Target: a HAD family hydrolase from Bacillales; the sequence shown may be only one domain of it.

Target sequence: MSRFKGIFFDLDGTLINSEGLGTEAYNYGIQKVLNREMNETEKQFLLGKPFNALDIVFPLLSSSEKEEIIEETLVYYRKYNHLIEEYDGIREMIKILHENGFKLGIVTSKLKQNAETELRNTGLFSFFEAVLAKEDCLDFKPSPVPLLQLAEKLNIQPKQCLYVGDQPTDIQATHAANMTSVAALWGEGKLDRLSPLNPTFLFNNPNQLIEILLN

Starting binder, 63 residues: MSRESLEEWERRNAEFIRRFAPFFNRFAAEHGGRFTSNEVIDAYLRENPDDTDAAGFLEEFRD

Folding the sequences together gives this model.
């Protein structure tokens, strides 16, 4: 559809396959500070969740110990994030969209250093006109604010923007921003979590996005 | 969001964590580590319908 000018993406679980390393790094960081392995209950509630889950599962850890967990997690993650790759079909899709004049951007909760390193290591960085990392956002999904920040930075009206994400908060933020939503099912996105939110498109591979934008 | 809004959110979140953590740990002990994040969250919400902030704070912990 020629009416779109801005195509914006989440990073983790949408463009790059980073969740395995993130989980491994967090497990390492927690167990290093605890000096023991986590049990299954601890793993169930902590892995794949924000760091403030530590306050629930380990209420007696000091702030210093929780900060050490986070630091050890990030040290581990950065040691290996050069091995992260994009999902199949992502590079071709991004290249085609860029070559056809779409303005590409990223909104991510990831720290800027990690986001840019991983985009450079996968060779995707130069295709994106802007990257709004955690430090750049004035608010966080499901708030529409970070998406609107990106649209404003690129001087594109929300109705001319399409947002591609893999989490319920991506779809919610997109609709609150008055943008067109794409639920990406080719990475970490799950149909049963995303379909109830009525995204405009539900795609199983990146080529489907090319088809709706260029045909 | 202003710096003051973030500080207020952090205060409310910390207060919520203090309410939820004992529930989580009791639930975990009762279920022997065989439960999902959604199960403990749903149980909290059922048992604490007057805690109107809980659903919002717990959303980020859902599977």
């Amino acid at each position: 559809m020629s009416r779109f000018k801005g195509i914006f993406f989440d990073l983790d679980g949408t463009l790059i396959n980073s969740e395995g390393l993130g989980t491994e790094a967090y497990n390492y960081g927690i167990q290093k500070v605890l000096n023991r392995e986590m049990n299954e209950t601890e793993k169930q509630f902590l892995l794949g969740k924000p760091f403030n889950a530590l306050d629930i599962v380990f209420p007696l850890l000091s702030s210093s110990e929780k900060e050490e967990i986070i630091e050890e997690t990030l040290v581990y993650y950065r040691k290996y994030n050069h091995l992260i790759e994009e999902y199949d079909g992502i590079r071709e899709m991004i290249k085609i969209l860029h070559e056809n004049g779409f303005k590409l951007g990223i909104v991510t909760s990831k720290l800027k250093q990690n986001a840019e390193t991983e985009l450079r290591n996968t060779g995707l960085f130069s295709f994106f006109e802007a990257v709004l990392a955690k430090e750049d956002c004035l608010d966080f999904k499901p708030s529409p604010v970070p998406l609107l920040q990106l649209a404003e930075k690129l001087n594109i009206q929300p109705k001319q923007c399409l947002y591609v994400g893999d989490q319920p908060t991506d779809i919610q933020a997109t609709h609150a921003a008055n943008m067109t939503s794409v639920a990406a099912l080719w990475g970490e996105g799950k149909l049963d979590r995303l379909s109830p939110l009525n995204p405009t498109f539900l795609f199983n591979n990146p080529n489907q996005l090319i088809e709706i934008l260029l045909n | 969001m202003s710096r003051e809004s973030l500080e207020e959110w952090e205060r409310r979140n910390a207060e919520f964590i203090r309410r939820f953590a004992p529930f989580f740990n009791r639930f975990a002990a009762e279920h022997g580590g065989r439960f999902t994040s959604n199960e403990v969250i749903d149980a909290y919400l059922r048992e604490n319908p007057d805690d109107t902030d809980a659903a919002g704070f717990l959303e980020e912990f859902r599977d």

Every structure here, and every verdict on binding, is computed rather than measured: it rests on how a structure prediction model scored the interface.

## Design 1: S37->A

The first swap, S37->A, is made on helix 2 of the starting binder and trades a small hydroxyl side chain for a smaller, nonpolar one. Does predicted binding change?

It does: this is a poorer predicted binder than the start, which remains the best design so far. In the start, the S37 side chain H-bonds to the backbone of the target's Q44 and rests against the target's F45. A37 still touches F45, and its own backbone now H-bonds to Q44, but the side chain's bond is gone. Further away, the binder's F61 loses P50, and D63 loses its H-bond to Q44 and its salt bridge with K49. The missing hydroxyl is probably part of the cost, though the losses around D63 may matter as much.

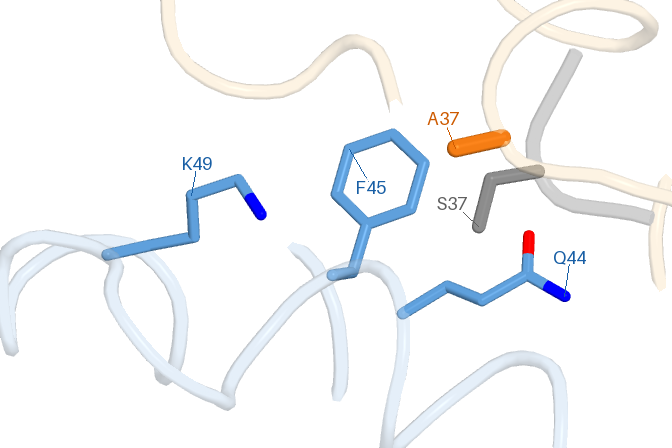
Close-up of S37->A, with the old side chain in gray, the new one in orange and the target's Q44, F45 and K49 in blue. These views use one predicted model apiece and draw its polar contacts as dashes; the discussion ignores those that don't recur across predictions.

## Design 2: M1->W + G33->K + F35->Y + S37->Q

Four swaps now go into the starting binder together: M1->W at the front end, G33->K and F35->Y in a loop, and S37->Q on helix 2. Can the interface take them all?

Predicted binding is far weaker, and the start stays in place. The model no longer settles on a reliable placement for the binder, so there are no new contacts to read. What was at stake is clear enough: G33's backbone H-bond to the target's T41, F35's packing on T41, and S37's contacts with Q44 and F45. M1 made only slight contact with L138 and D139. Larger side chains at four places may simply not fit, but nothing here shows which swap does the harm.

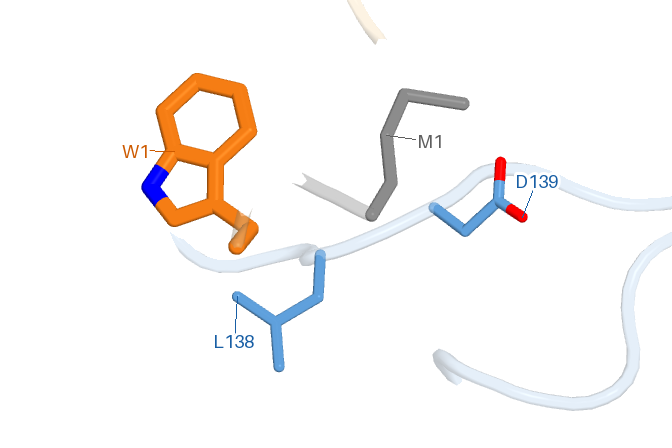
Close-up of M1->W, with the new design laid onto the earlier design's pose, near the target's L138 and D139.

## Design 3: M1->I + F24->Y + V40->M + D63->E

Again from the start, the swaps are M1->I at the front end, F24->Y on helix 1, V40->M on helix 2 and D63->E near the tail. Each new side chain resembles the old one. Is that enough to keep the binder in place?

No: this is expected to be a much weaker binder, and the start is still the best design so far. Once more the model finds no dependable pose. Before the swaps, F24 packs on the target's F45, I56 and V57, V40 packs on F45, and D63 bonds with Q44, K49 and R193. Three working positions change at once, so the blame can't be assigned to any one of them.

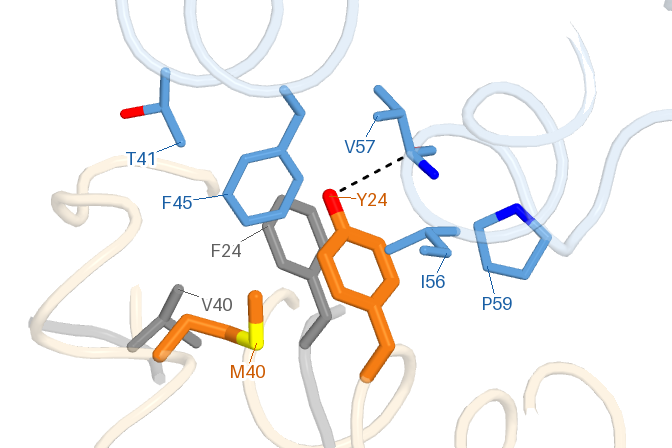
Close-up of F24->Y and V40->M beside the target's T41, F45, I56, V57 and P59.

## Design 4: E59->K

A single swap on helix 3 of the starting binder, E59->K, turns a negative side chain into a positive one. What does the reversed charge do?

It makes a better predicted binder, and E59->K is carried forward in the new best design so far. E59 had no lasting contact with the target. K59 forms a salt bridge with the target's D139 and packs on P142. Nearby, the binder's E60 gains contact with F140, while D63 exchanges a backbone H-bond to R193 for backbone H-bonds with T169. The likely reason is charge: a positive side chain suits the acidic D139, where a negative one could not pair with it.

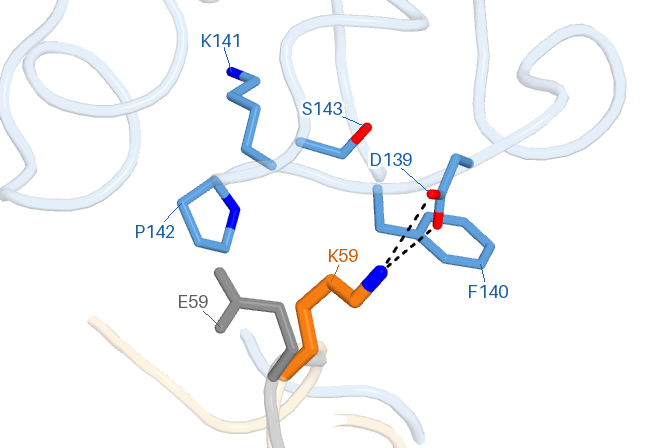
Close-up of E59->K, with the old binder laid onto the new pose, near the target's D139, F140, K141, P142 and S143.

## Design 5: N25->D

On helix 1 of the improved binder, N25->D exchanges an amide for an acid of nearly the same size. Does so small a change matter?

Very much: predicted binding is far weaker, and the swap is dropped. In the best design so far, the N25 side chain H-bonds to the backbone of the target's I56. With D25 the model can't place the binder with any certainty, so the fate of that bond is unknown. Since the two side chains are so alike in size, the added negative charge is the likelier problem.

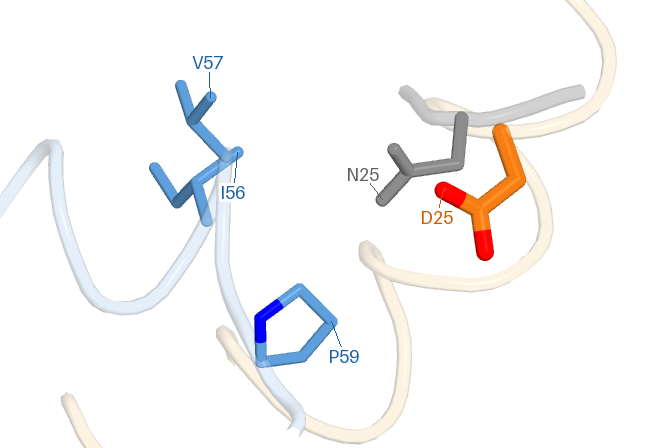
Close-up of N25->D, laid onto the earlier design's pose, with the target's I56, V57 and P59.

## Design 6: A21->V + F24->M + V40->T + F61->E

Four swaps are made together on the best design so far: A21->V and F24->M on helix 1, V40->T on helix 2, and F61->E on helix 3. Which way does the prediction move?

Sharply down. The result is a far poorer predicted binder, and none of the four is kept. No trustworthy pose comes out, so only the old contacts can be described. A21 packs on the target's I56 and P59, F24 on T41, F45, I56 and V57, and V40 on F45. F61 reaches F45, P50, N52, A53 and I56. A charged E in such largely nonpolar company looks unfavorable, but the other three swaps could share the fault.

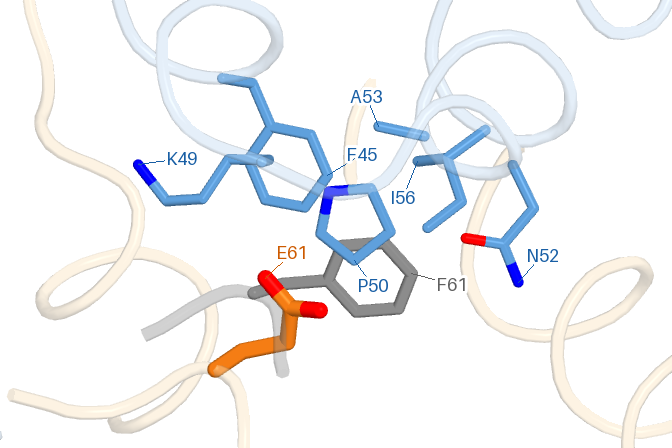
Close-up of F61->E, laid onto the earlier design's pose, among the target's F45, K49, P50, N52, A53 and I56.

## Design 7: I17->L + T36->E + S37->A + E60->P

The best design so far now takes I17->L on helix 1, T36->E in the loop before helix 2, S37->A on helix 2 and E60->P on helix 3. One of these, S37->A, has been tried alone before. How does the set do?

It is expected to be a stronger binder, and all four swaps are carried forward. L17 keeps its contacts with the target's D55 and I56 and adds N52. T36 made only slight contact with the target, whereas E36 forms a salt bridge with R193. A37 still packs on F45 but loses the side chain's H-bond to Q44. P60 stays on P50 and F140 and gives up E60's salt bridge with K134. The new pairing of opposite charges at R193 may help, but the set doesn't show which swap earns the gain, or whether S37->A still costs something.

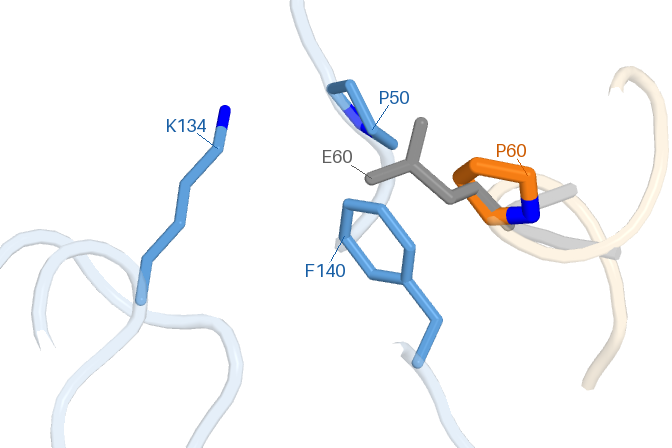
Close-up of E60->P, with the target's P50, K134 and F140.

## Design 8: F24->Y

F24->Y, seen earlier within a group, now goes alone into the best design so far. It adds one hydroxyl to an aromatic ring on helix 1. Is the ring all that counts?

Apparently not, as this is a poorer predicted binder and F24 stays. Y24 still packs on the target's F45, I56 and V57, but F24's contact with T41 is lost. Most of the packing survives, so the drop probably reflects the polar hydroxyl placed at a mostly greasy surface.

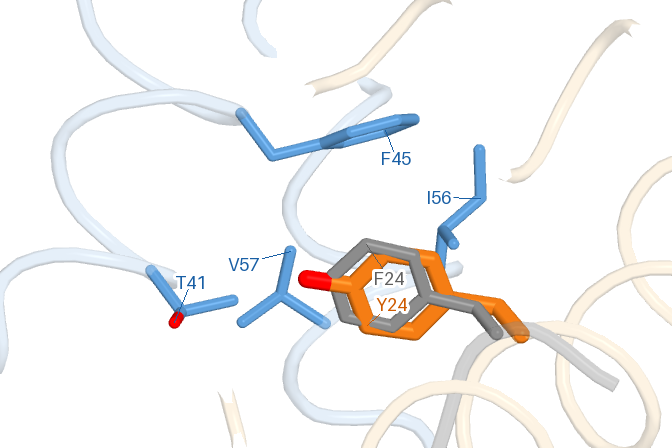
Close-up of F24->Y, with the target's T41, F45, I56 and V57.

## Design 9: F61->W

On helix 3 of the best design so far, F61->W replaces one aromatic side chain with a larger one. Does more surface mean more grip?

Not here: predicted binding is far weaker, and F61 is retained. F61 packs on the target's F45, P50, N52, A53 and I56, and with W61 the model offers no pose worth relying on. W is still aromatic and largely nonpolar, so its extra bulk is the likely difficulty.

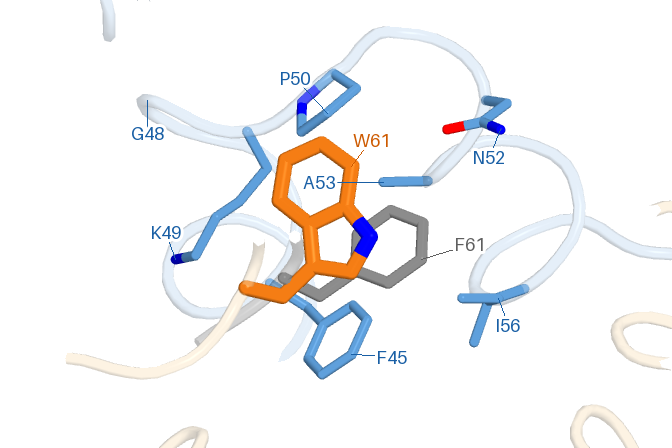
Close-up of F61->W, laid onto the earlier design's pose, with the target's F45, G48, K49, P50, N52, A53 and I56.

## Design 10: N25->D

N25->D returns, this time in a best design so far that also carries the four swaps at 17, 36, 37 and 60. Does the new background change the answer?

It doesn't. The swap again gives a far weaker predicted binder, and N25 remains. The side chain's H-bond to the backbone of the target's I56 is present before the swap, and afterwards the binder's placement is again uncertain. The same result in two backgrounds strengthens the inference that a negative charge is unwelcome here.

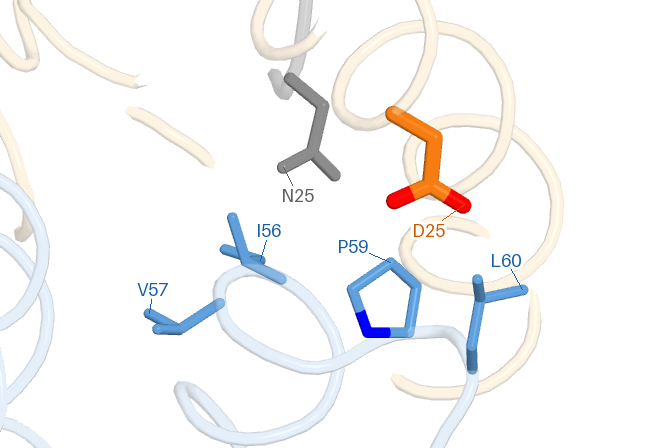
Close-up of N25->D, with the target's I56, V57, P59 and L60.

## Design 11: L17->I + F24->Q + F61->D + R62->Q

The best design so far receives L17->I and F24->Q on helix 1, F61->D on helix 3 and R62->Q just after it. How much polarity can the interface absorb?

Not this much, it seems: the design is expected to bind far more weakly and is set aside. The model reaches no firm pose. The side chains replaced include L17, which packs on the target's N52, D55 and I56, and the two aromatics F24 and F61, which cover much of the F45 and I56 surface. R62 had only passing contact. Losing two greasy aromatics to polar side chains is a plausible cause, though the swaps aren't separated.

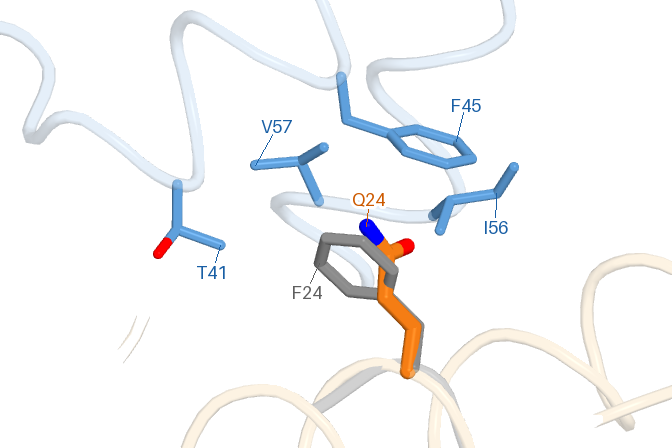
Close-up of F24->Q, laid onto the earlier design's pose, with the target's T41, F45, I56 and V57.

## Design 12: L17->I + A37->S + K59->D + P60->S

These swaps to the best design so far are L17->I on helix 1, A37->S on helix 2, and K59->D and P60->S on helix 3. Two of them, at 17 and 37, restore the starting residues. What follows?

Predicted binding is far weaker, and the best design so far is unchanged. S37 does regain its side chain's H-bond to the backbone of the target's Q44, and adds one to K49. Elsewhere contacts shrink: I17 loses N52, S60 loses F140, D63 loses its backbone H-bonds with T169, and D59 holds nothing steadily. A negative D59 can't pair with the acidic D139 as K59 did, which probably hurts, but the other swaps may contribute.

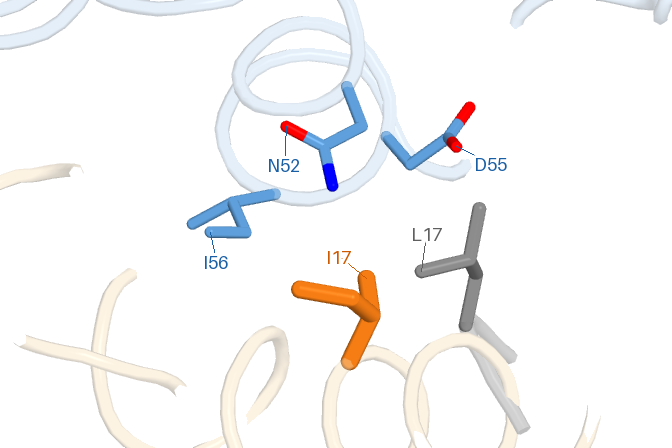
Close-up of L17->I, with the target's N52, D55 and I56.

## Design 13: L17->R

L17->R puts a long, positive side chain on helix 1 of the best design so far, close to an acidic residue of the target. Is a new charge pair worth having?

The prediction says no: this is a far poorer predicted binder, and L17 stays. Yet R17 keeps contact with the target's N52, D55 and I56 and even gains a salt bridge with D55. The only listed loss is a backbone H-bond between D63 and T169. The contacts therefore don't account for so large a drop; perhaps the charge is costly where a greasy side chain sat.

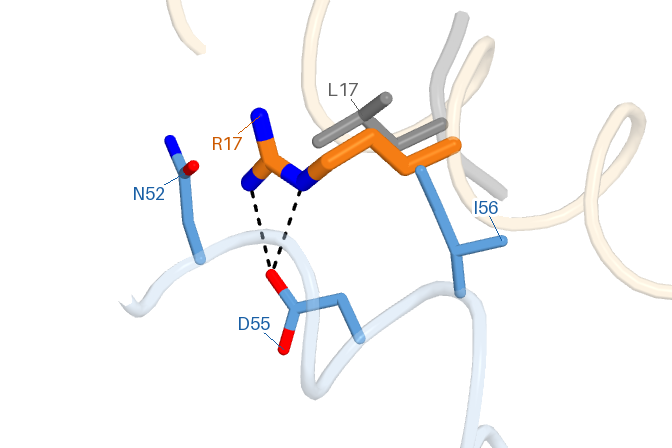
Close-up of L17->R, with the target's N52, D55 and I56.

## Design 14: K59->Q

K59->Q on helix 3 of the best design so far removes a positive charge but keeps a fairly long, polar side chain. Is length enough?

It isn't, since predicted binding becomes far weaker and K59 is kept. Q59 still packs on the target's P142, but the salt bridge with D139 and the contact with F140 disappear. Small losses appear elsewhere too, with L17 leaving D55 and E36 no longer packing on R193. The lost charge is the most likely reason.

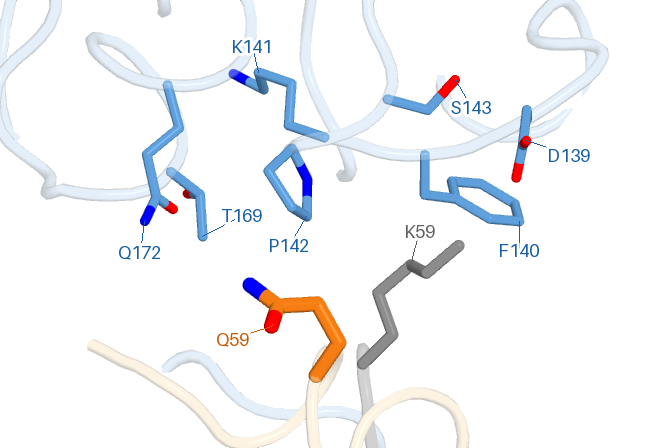
Close-up of K59->Q, with the target's D139, F140, K141, P142, S143, T169 and Q172.

## Design 15: P60->W

Next door on helix 3, P60->W gives the best design so far a much larger, aromatic side chain. Can the target accommodate it?

The model suggests not: it is a far weaker predicted binder, and P60 holds its place. P60 packs on the target's P50 and F140, while W60 leaves the binder without a believable pose. Both side chains are largely nonpolar, so size is the probable obstacle.

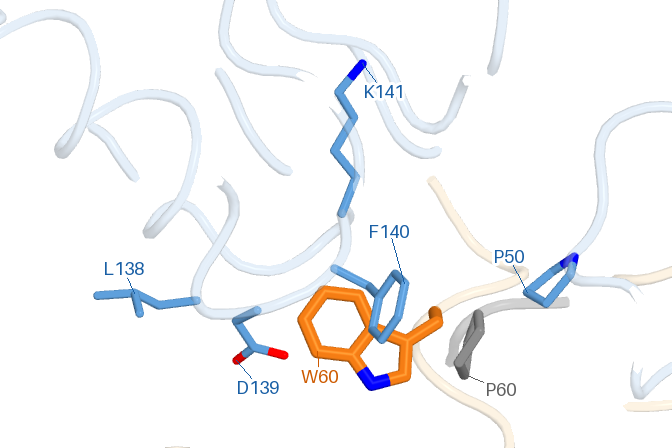
Close-up of P60->W, laid onto the earlier design's pose, with the target's P50, L138, D139, F140 and K141.

## Design 16: E36->Q + K59->S + F61->Y + R62->M

The best design so far is given E36->Q in the loop before helix 2, K59->S and F61->Y on helix 3, and R62->M just beyond. Two charges that pair with the target go at once. Does the interface hold?

It appears to fail, with predicted binding far weaker and no swap retained. The model can't commit to a pose. Before the change, E36 forms a salt bridge with the target's R193, K59 forms one with D139, and F61 packs on F45, P50, N52, A53 and I56. Losing both charge pairs would plausibly hurt, but F61->Y and R62->M can't be cleared.

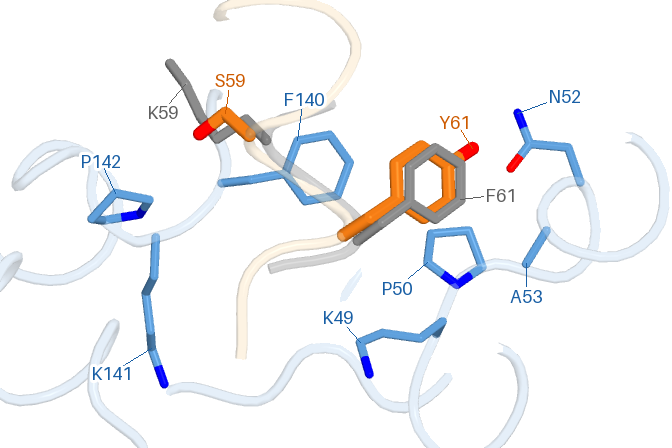
Close-up of F61->Y and K59->S, laid onto the earlier design's pose, with the target's K49, P50, N52, A53, F140, K141 and P142.

## Design 17: E7->A + L17->I + K59->D + P60->S

In the best design so far, E7->A and L17->I change helix 1, while K59->D and P60->S change helix 3. Three of these have appeared together before, then alongside A37->S. Does leaving A37 alone rescue them?

No, this too is a far poorer predicted binder, and the best design so far stands. Position 7 has no steady contact with the target before or after. I17 loses N52, D59 and S60 make only faint contact with P142 and P50, and F61 lets go of P50. As before, a negative side chain facing D139 is a likely part of the trouble, not a proven whole.

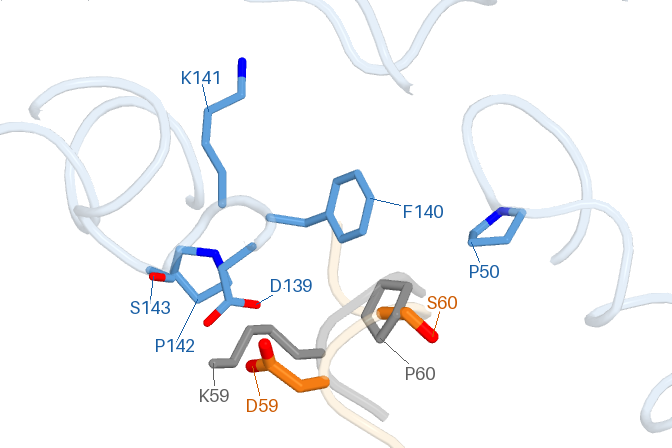
Close-up of K59->D and P60->S, with the target's P50, D139, F140, K141, P142 and S143.

## The best design overall

Which binder comes out ahead? It is the one carrying E59->K together with I17->L, T36->E, S37->A and E60->P, and its predicted binding is far stronger than the start's.

Final binder: MSRESLEEWERRNAEFLRRFAPFFNRFAAEHGGRFEANEVIDAYLRENPDDTDAAGFLKPFRD

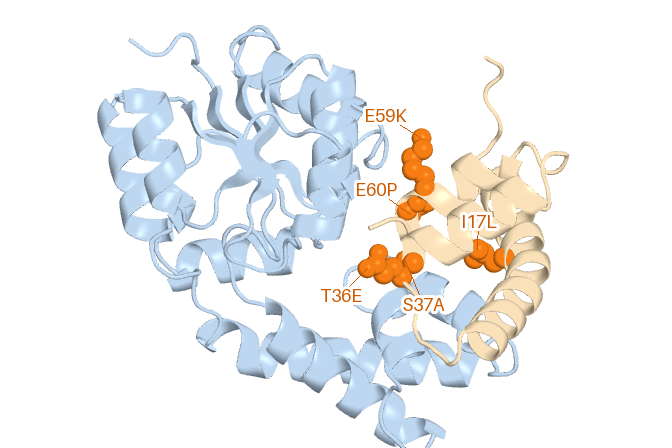
The whole final complex, with the target in pale blue, the binder in pale orange and the side chains that differ from the start as orange spheres.

## What does this target want from a binder?

The predictions favor a greasy core with well-placed charges around it. On helix 1, L17, F20, A21 and F24 gather around the target's I56, with F24 also reaching T41, F45 and V57. Position 24 favors a plain F, since even Y is predicted to be worse. Position 17 favors a nonpolar side chain over R; L over I is only suggested, because those two were never compared alone. N25 should stay N, as D fails in both backgrounds.

On helix 3, F61 fills a site lined by F45, P50, N52, A53 and I56. W is predicted to do badly there, and groups containing Y, E or D fare no better. Position 59 wants a positive K to meet D139, and losing that charge is costly. At position 60, P sits in the best design and W looks too large.

Some lessons remain tentative. E36 pairs well with R193 but was never tested alone. A37 is acceptable in the best design, although S37->A by itself weakened the start's predicted binding. V40 and F35 pack on F45 and T41, and D63 bonds with Q44, K49, R193 and T169; they changed only within groups, so keeping them is the cautious choice. Above all, the predictions advise against oversized side chains at 60 and 61, a negative charge at 25 or 59, and trusting a new salt bridge to pay for a lost greasy contact.